# Nanobody mutations against PqqD

The target is coenzyme PQQ synthesis protein D (PqqD) from Bacillota.

Target sequence: MKKAEGYVIRKLEEEYVLIPCGERAEEMNETISLSETAGFIYINADKADSTEELAGLVAEEYDVPKSEVLEDVKAVVKTLQQKGILL

Starting nanobody binder, numbered sequentially: QVQLQESGGGTVQPGGSLKLSCSAAPEISGRLDWMGWFRQAPGQEREFVAGIWLRSGSTYYADSVKGRFTISRDNAMNAVYLQMNSVKAEDTAVYYCAAMQQIISPRIYVQIWYWGQGTQVTVSS

All structures and outcomes here are computed predictions about the interface, not measurements.

## Trial 1: R to G at position 107, Q to Y at position 111

In the binder's CDR3 loop, R107 forms a salt bridge with target E68, and Q111 pairs backbones with target S33. What happens when both change?

The variant ranks worse than the starting design, which remains the baseline. It has no reliable pose, so neither mutation can be singled out.

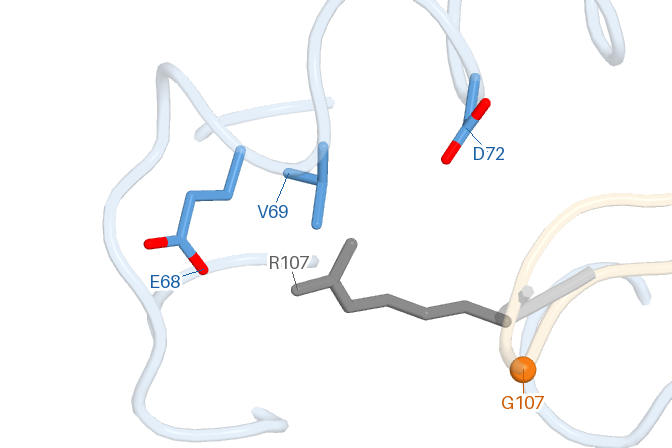
R to G at position 107 near target E68, V69 and D72, with the old side chain gray, the new orange and target residues blue. Throughout, dashed lines are the polar contacts of just the one model drawn; only those that persist from model to model count as bonds in the text.

## Trial 2: Q to T at position 101, W to Y at position 113

Also in CDR3, Q101 grazes target T79 and Q82, while W113 pairs backbones with target T31. How do smaller side chains fare?

The modelled interaction gets weaker. Its placement is too uncertain for contacts to explain why.

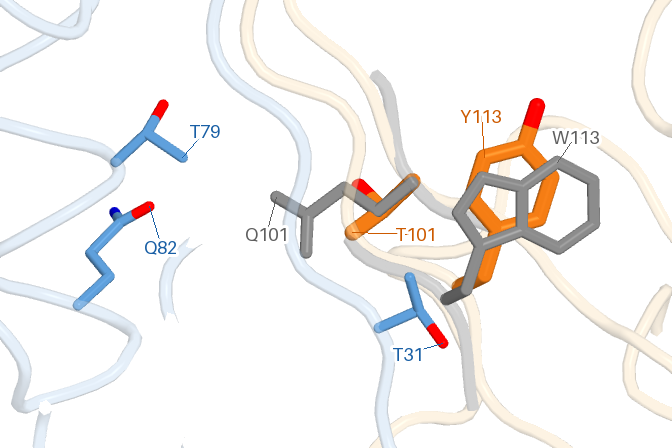
Q to T at position 101 and W to Y at position 113, with target T31, T79 and Q82.

## Trial 3: Y to L at position 109

Binder Y109, in CDR3, hydrogen-bonds to target E15, packs against target L34 and S35, and bonds to S35 through its backbone. What does leucine do here?

This mutation is predicted to destabilize the complex, and no dependable pose emerges. Leucine lacks both the ring and the hydroxyl, so lost packing and hydrogen bonding may each contribute.

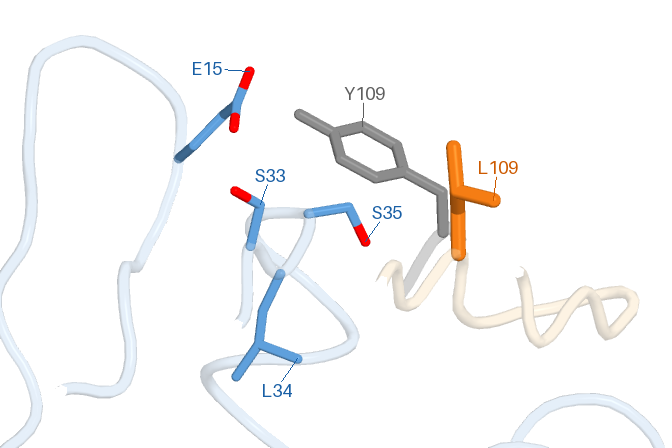
Y to L at position 109, overlaid on the earlier pose, with target E15, L34 and S35.

## Trial 4: G to S at position 30, Q to R at position 111

Binder G30, in CDR1, has no lasting target contact, and Q111 bonds to target S33 through its backbone. What follows from changing them together?

The design ranks better and becomes the baseline. R111 keeps the backbone pairing and adds a salt bridge to target E15, the likeliest benefit, since S30 makes no steady contact. Nearby, binder I104 gains packing on target A75 and V76, while binder S105 loses its bond to target D72.

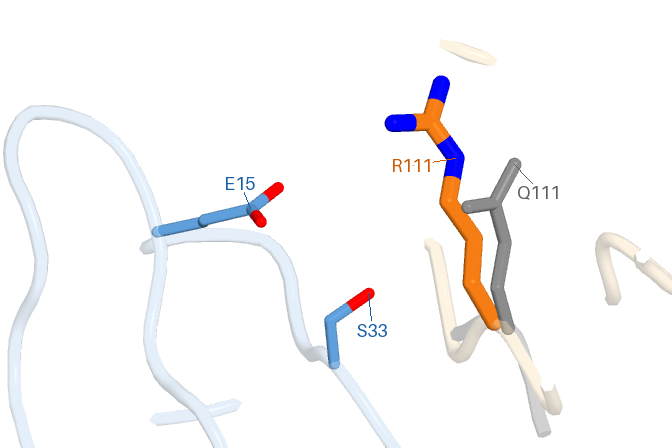
Q to R at position 111, with target E15 and S33.

## Trial 5: R to Q at position 111, W to Y at position 113

Binder R111 bridges to target E15, and W113 now hydrogen-bonds to target S33 as well as T31. How does this pair of mutations compare?

It ranks far lower. Backbone pairing survives, but the salt bridge and W113's bond to S33 disappear, suggesting that pairing alone is insufficient.

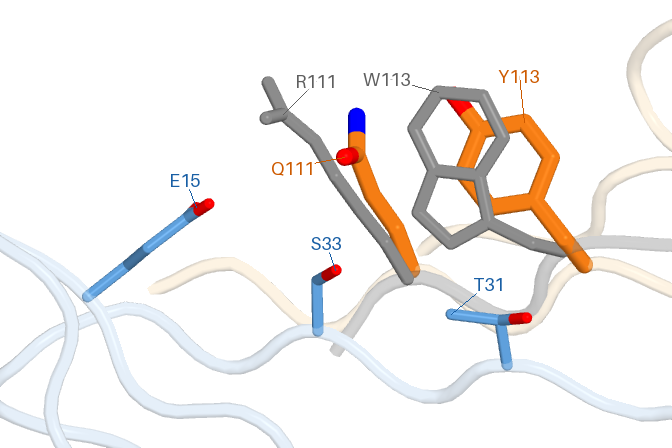
R to Q at position 111 and W to Y at position 113, with target E15, T31 and S33.

## Trial 6: Y to Q at position 109, W to Y at position 113

Binder Y109 contacts target E15, L34 and S35, and W113 contacts target T31 and S33. What is the effect of replacing both?

The modelled interaction gets much weaker, with no trustworthy pose. Glutamine can hydrogen-bond but may pack less well than a ring, though either mutation could be responsible.

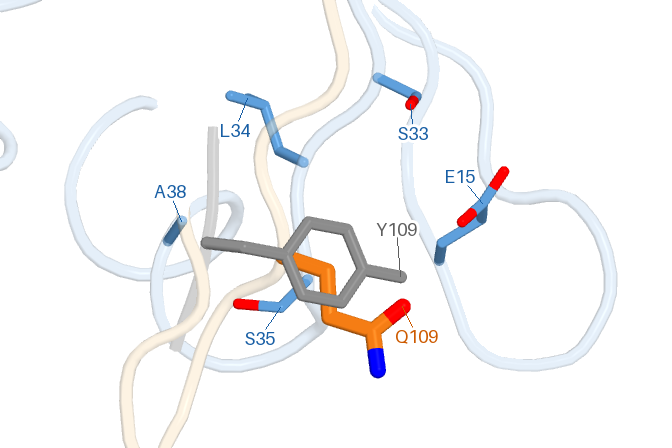
Y to Q at position 109, overlaid on the earlier pose, with target E15, L34 and S35.

## Trial 7: R to M at position 107, R to K at position 111

Binder R107 now only brushes target S35, while R111 bridges to target E15. How do methionine and lysine compare?

The variant ranks worse. M107's backbone bonds to target T37, but K111 forms no salt bridge despite its positive charge. Arginine's longer reach and forked tip may suit E15 better.

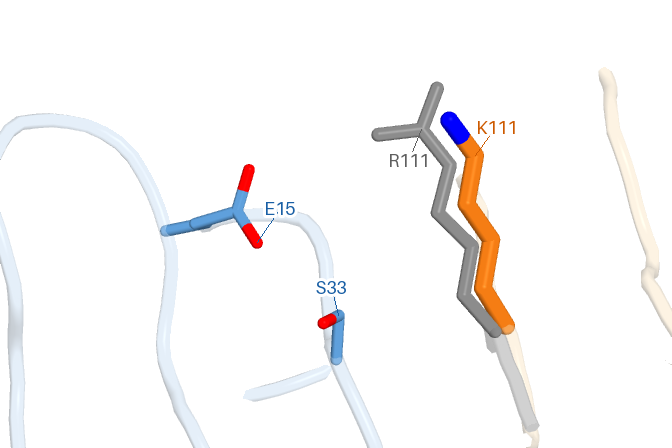
R to K at position 111, with target E15 and S33.

## Trial 8: Y to D at position 109, I to A at position 112

Binder Y109 bonds to target E15, and I112, also in CDR3, packs on target K83. What do shorter side chains do?

They are predicted to destabilize the complex greatly, leaving the pose unresolved. Aspartate may repel E15, and alanine offers little packing surface.

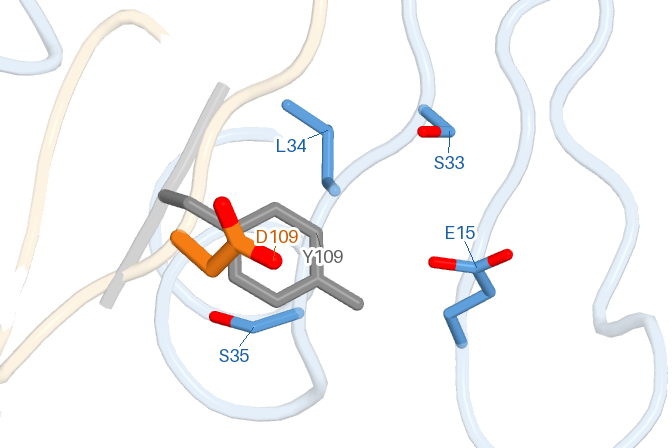
Y to D at position 109, with target E15, L34 and S35.

## Trial 9: R to G at position 111

Binder R111 meets target E15 with its side chain and target S33 with its backbone. What happens with the backbone alone?

The design ranks far worse and has no reliable pose. This lone mutation shows that the position matters, probably because glycine both removes the salt bridge and loosens the strand.

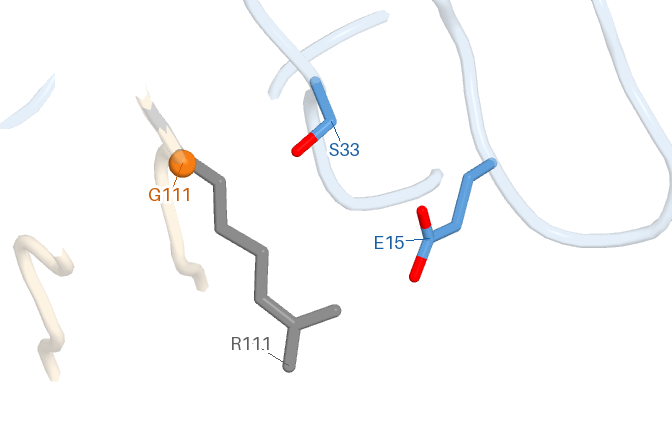
R to G at position 111, with target E15 and S33.

## Trial 10: I to N at position 108, R to W at position 111

Binder I108, in CDR3, packs against target T37 and D72, and R111 bridges to target E15. How does a polar and aromatic pair fare?

It ranks much lower, with its placement uncertain. Asparagine may suit the packing site poorly, and tryptophan cannot form a salt bridge.

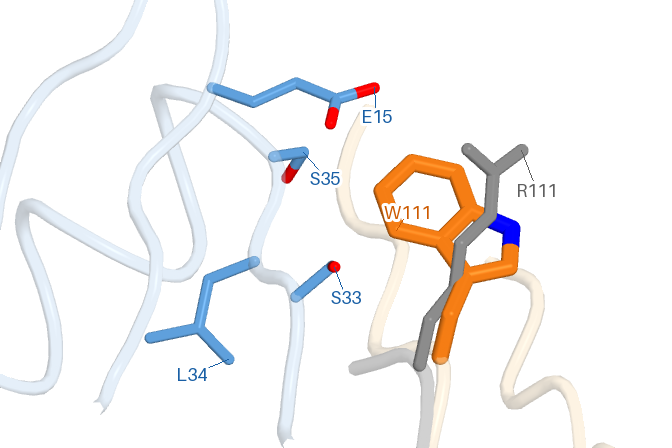
R to W at position 111, with target E15, S33 and S35.

## Trial 11: Y to E at position 109, V to N at position 110

Binder Y109 bonds to target E15, while its neighbor V110 nestles against target L34, V76, T79 and L80. What do these more polar replacements bring?

The modelled interaction gets far weaker, and no clear pose emerges. Plausibly, glutamate repels E15 and asparagine is ill suited to the largely hydrophobic patch.

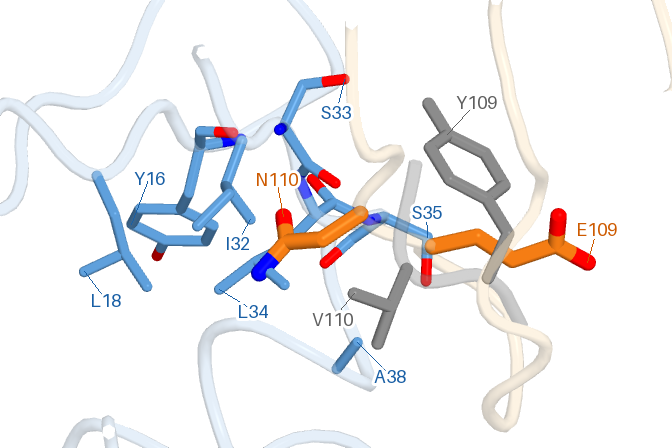
Y to E at position 109 and V to N at position 110, overlaid on the earlier pose, with target I32, L34 and S35.

## Trial 12: R to E at position 107, W to T at position 113

Binder R107 grazes target S35, and W113 bonds to target T31 and S33. What follows a charge reversal and a smaller side chain?

The ranking is about the same, and the baseline stays. E107 still grazes S35, while T113 keeps only the T31 backbone pairing. Binder framework residues W115 and G116 gain contacts with target N29, perhaps compensating.

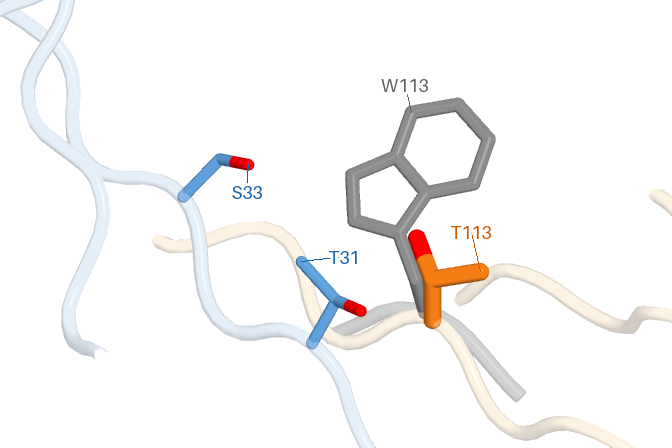
W to T at position 113, with target T31 and S33.

## Trial 13: Y to L at position 109, I to M at position 112

Binder Y109 contacts target E15, L34 and S35, and I112 rests on target K83. How does this nonpolar pair perform?

It ranks far worse, without a dependable pose. Leucine at 109 already ranked lower alone, making it a likely contributor.

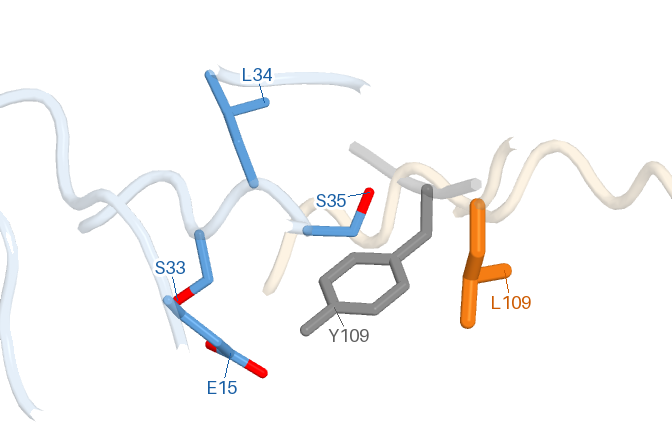
Y to L at position 109, with target E15, L34 and S35.

## Trial 14: R to H at position 107, Y to S at position 109

Binder R107 skims target S35, which Y109 contacts along with target E15 and L34. What do histidine and serine do?

The modelled interaction gets weaker. H107's backbone bonds to target T37, and S109 keeps the backbone bonds to S35. Serine seems too short to preserve the packing or reach E15.

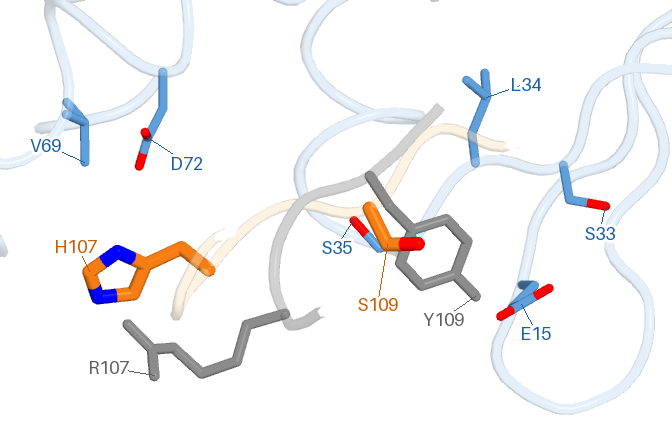
R to H at position 107 and Y to S at position 109, with target E15, S35 and D72.

## Trial 15: I to L at position 104, W to S at position 113

Binder I104, in CDR3, packs on target A75 and V76, and W113 bonds to target T31 and S33. What happens when both change?

The variant ranks far lower. L104 has no lasting contact, S113 keeps only backbone pairing, and binder W115 loses a bond to T31. The losses may add up, since the S33 bond was expendable in trial 12.

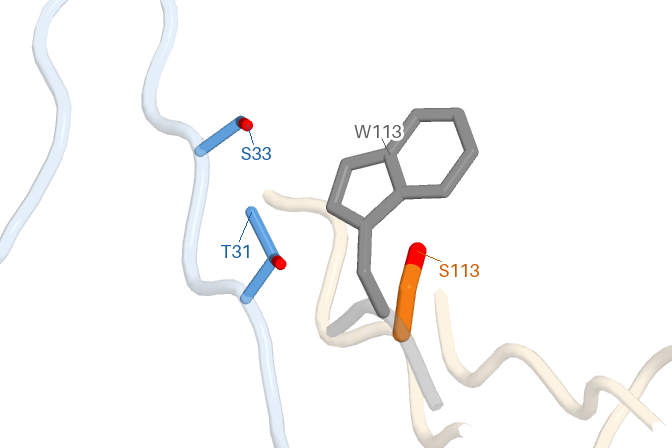
W to S at position 113, with target T31 and S33.

## Trial 16: Q to R at position 101, R to H at position 107

Binder Q101 now has no steady contact, and R107 only brushes target S35. How does this combination fare?

It is predicted to stabilize the complex and becomes the baseline. H107 packs on target D72 and hydrogen-bonds to it and to target E68's backbone. Binder S105 regains its D72 bond, while I104 loses its packing. The compact, polar histidine may fit this acidic patch, but R101, though it makes no steady contact, could also contribute.

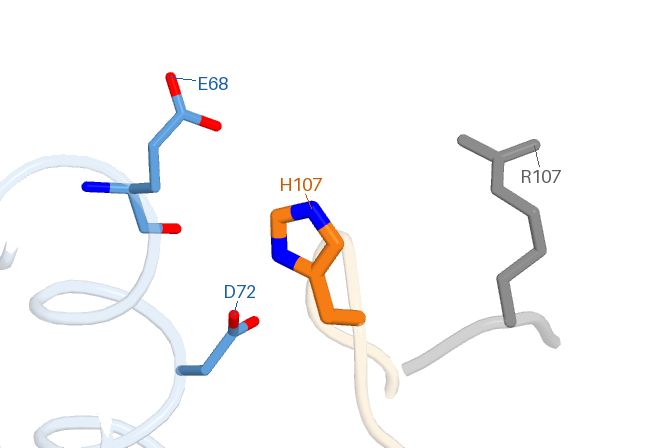
R to H at position 107, with the old binder overlaid on the new pose, near target E68 and D72.

## Trial 17: V to I at position 110, W to F at position 113

Binder V110 now packs only on target L34, and W113 bonds to target T31 and S33. What do these conservative mutations do?

The design ranks worse. I110 extends its packing to target V76 and T79, but F113 loses the S33 bond. That loss or crowding at 110 may be responsible.

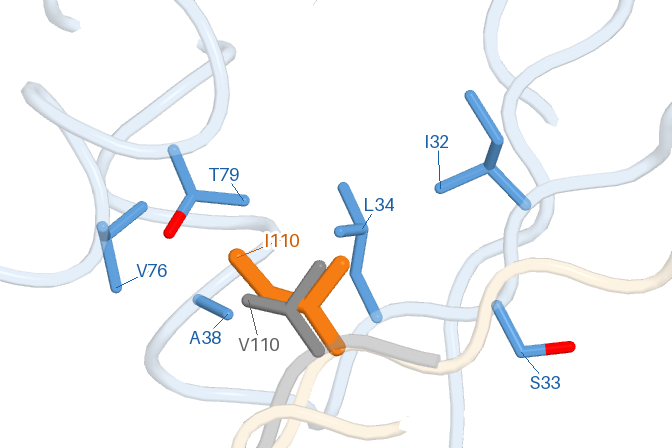
V to I at position 110, with target L34, V76 and T79.

## Trial 18: I to G at position 104

Binder I104 makes no lasting contact in the baseline. What does removing its side chain do?

The modelled interaction gets stronger, and the mutation is kept. G104 only grazes target D72 and A75. Binder I108 trades target V76 for V69, V110 gains target T79, and H107 loses a bond to D72 but gains one to target S35. Glycine's flexibility may let the loop settle better.

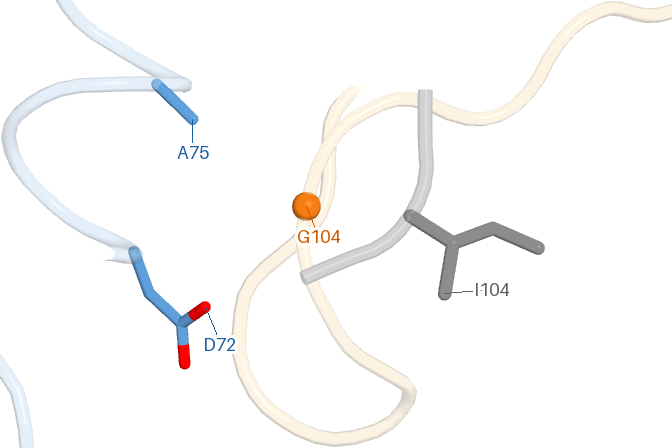
I to G at position 104, with target D72 and A75.

## The resulting design

The best design overall, from trial 18, ranks far better than the start and has a confidently predicted interface. It carries S30, R101, G104, H107 and R111.

Final sequence: QVQLQESGGGTVQPGGSLKLSCSAAPEISSRLDWMGWFRQAPGQEREFVAGIWLRSGSTYYADSVKGRFTISRDNAMNAVYLQMNSVKAEDTAVYYCAAMRQIGSPHIYVRIWYWGQGTQVTVSS

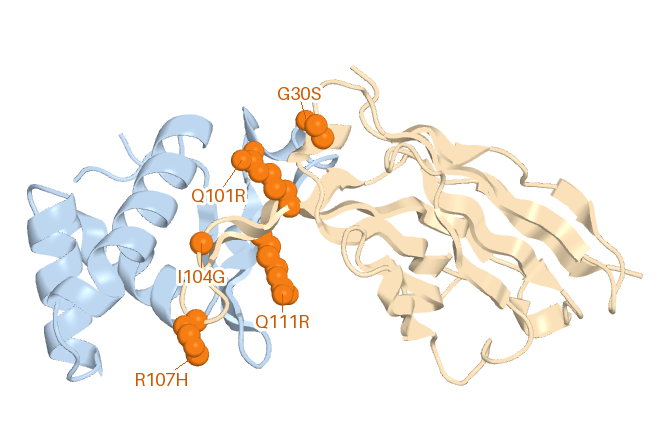
The final complex, with the target pale blue, the binder pale orange and changed side chains as orange spheres.

## What this target wants

The predictions favor a CDR3 whose backbone runs alongside target N29 to S35, continuing into framework W115. Binder positions 108 to 113 carry most of the interface. Y109 and R111 have the clearest support, offering target E15 a hydrogen bond and a salt bridge.

Branched hydrophobic side chains appear to suit the rest: I108 against target T37, A38 and V69, V110 against target L34, V76 and L80, and I112 against target I32 and K83. Glycine is favored at 104. H107 and W113 are reasonable choices, though neither was tested alone.

The models argue against replacing Y109, especially with an acid, and against giving up R111, even for lysine. Polar residues at 108 and 110 also look unfavorable, although that evidence comes only from paired mutations.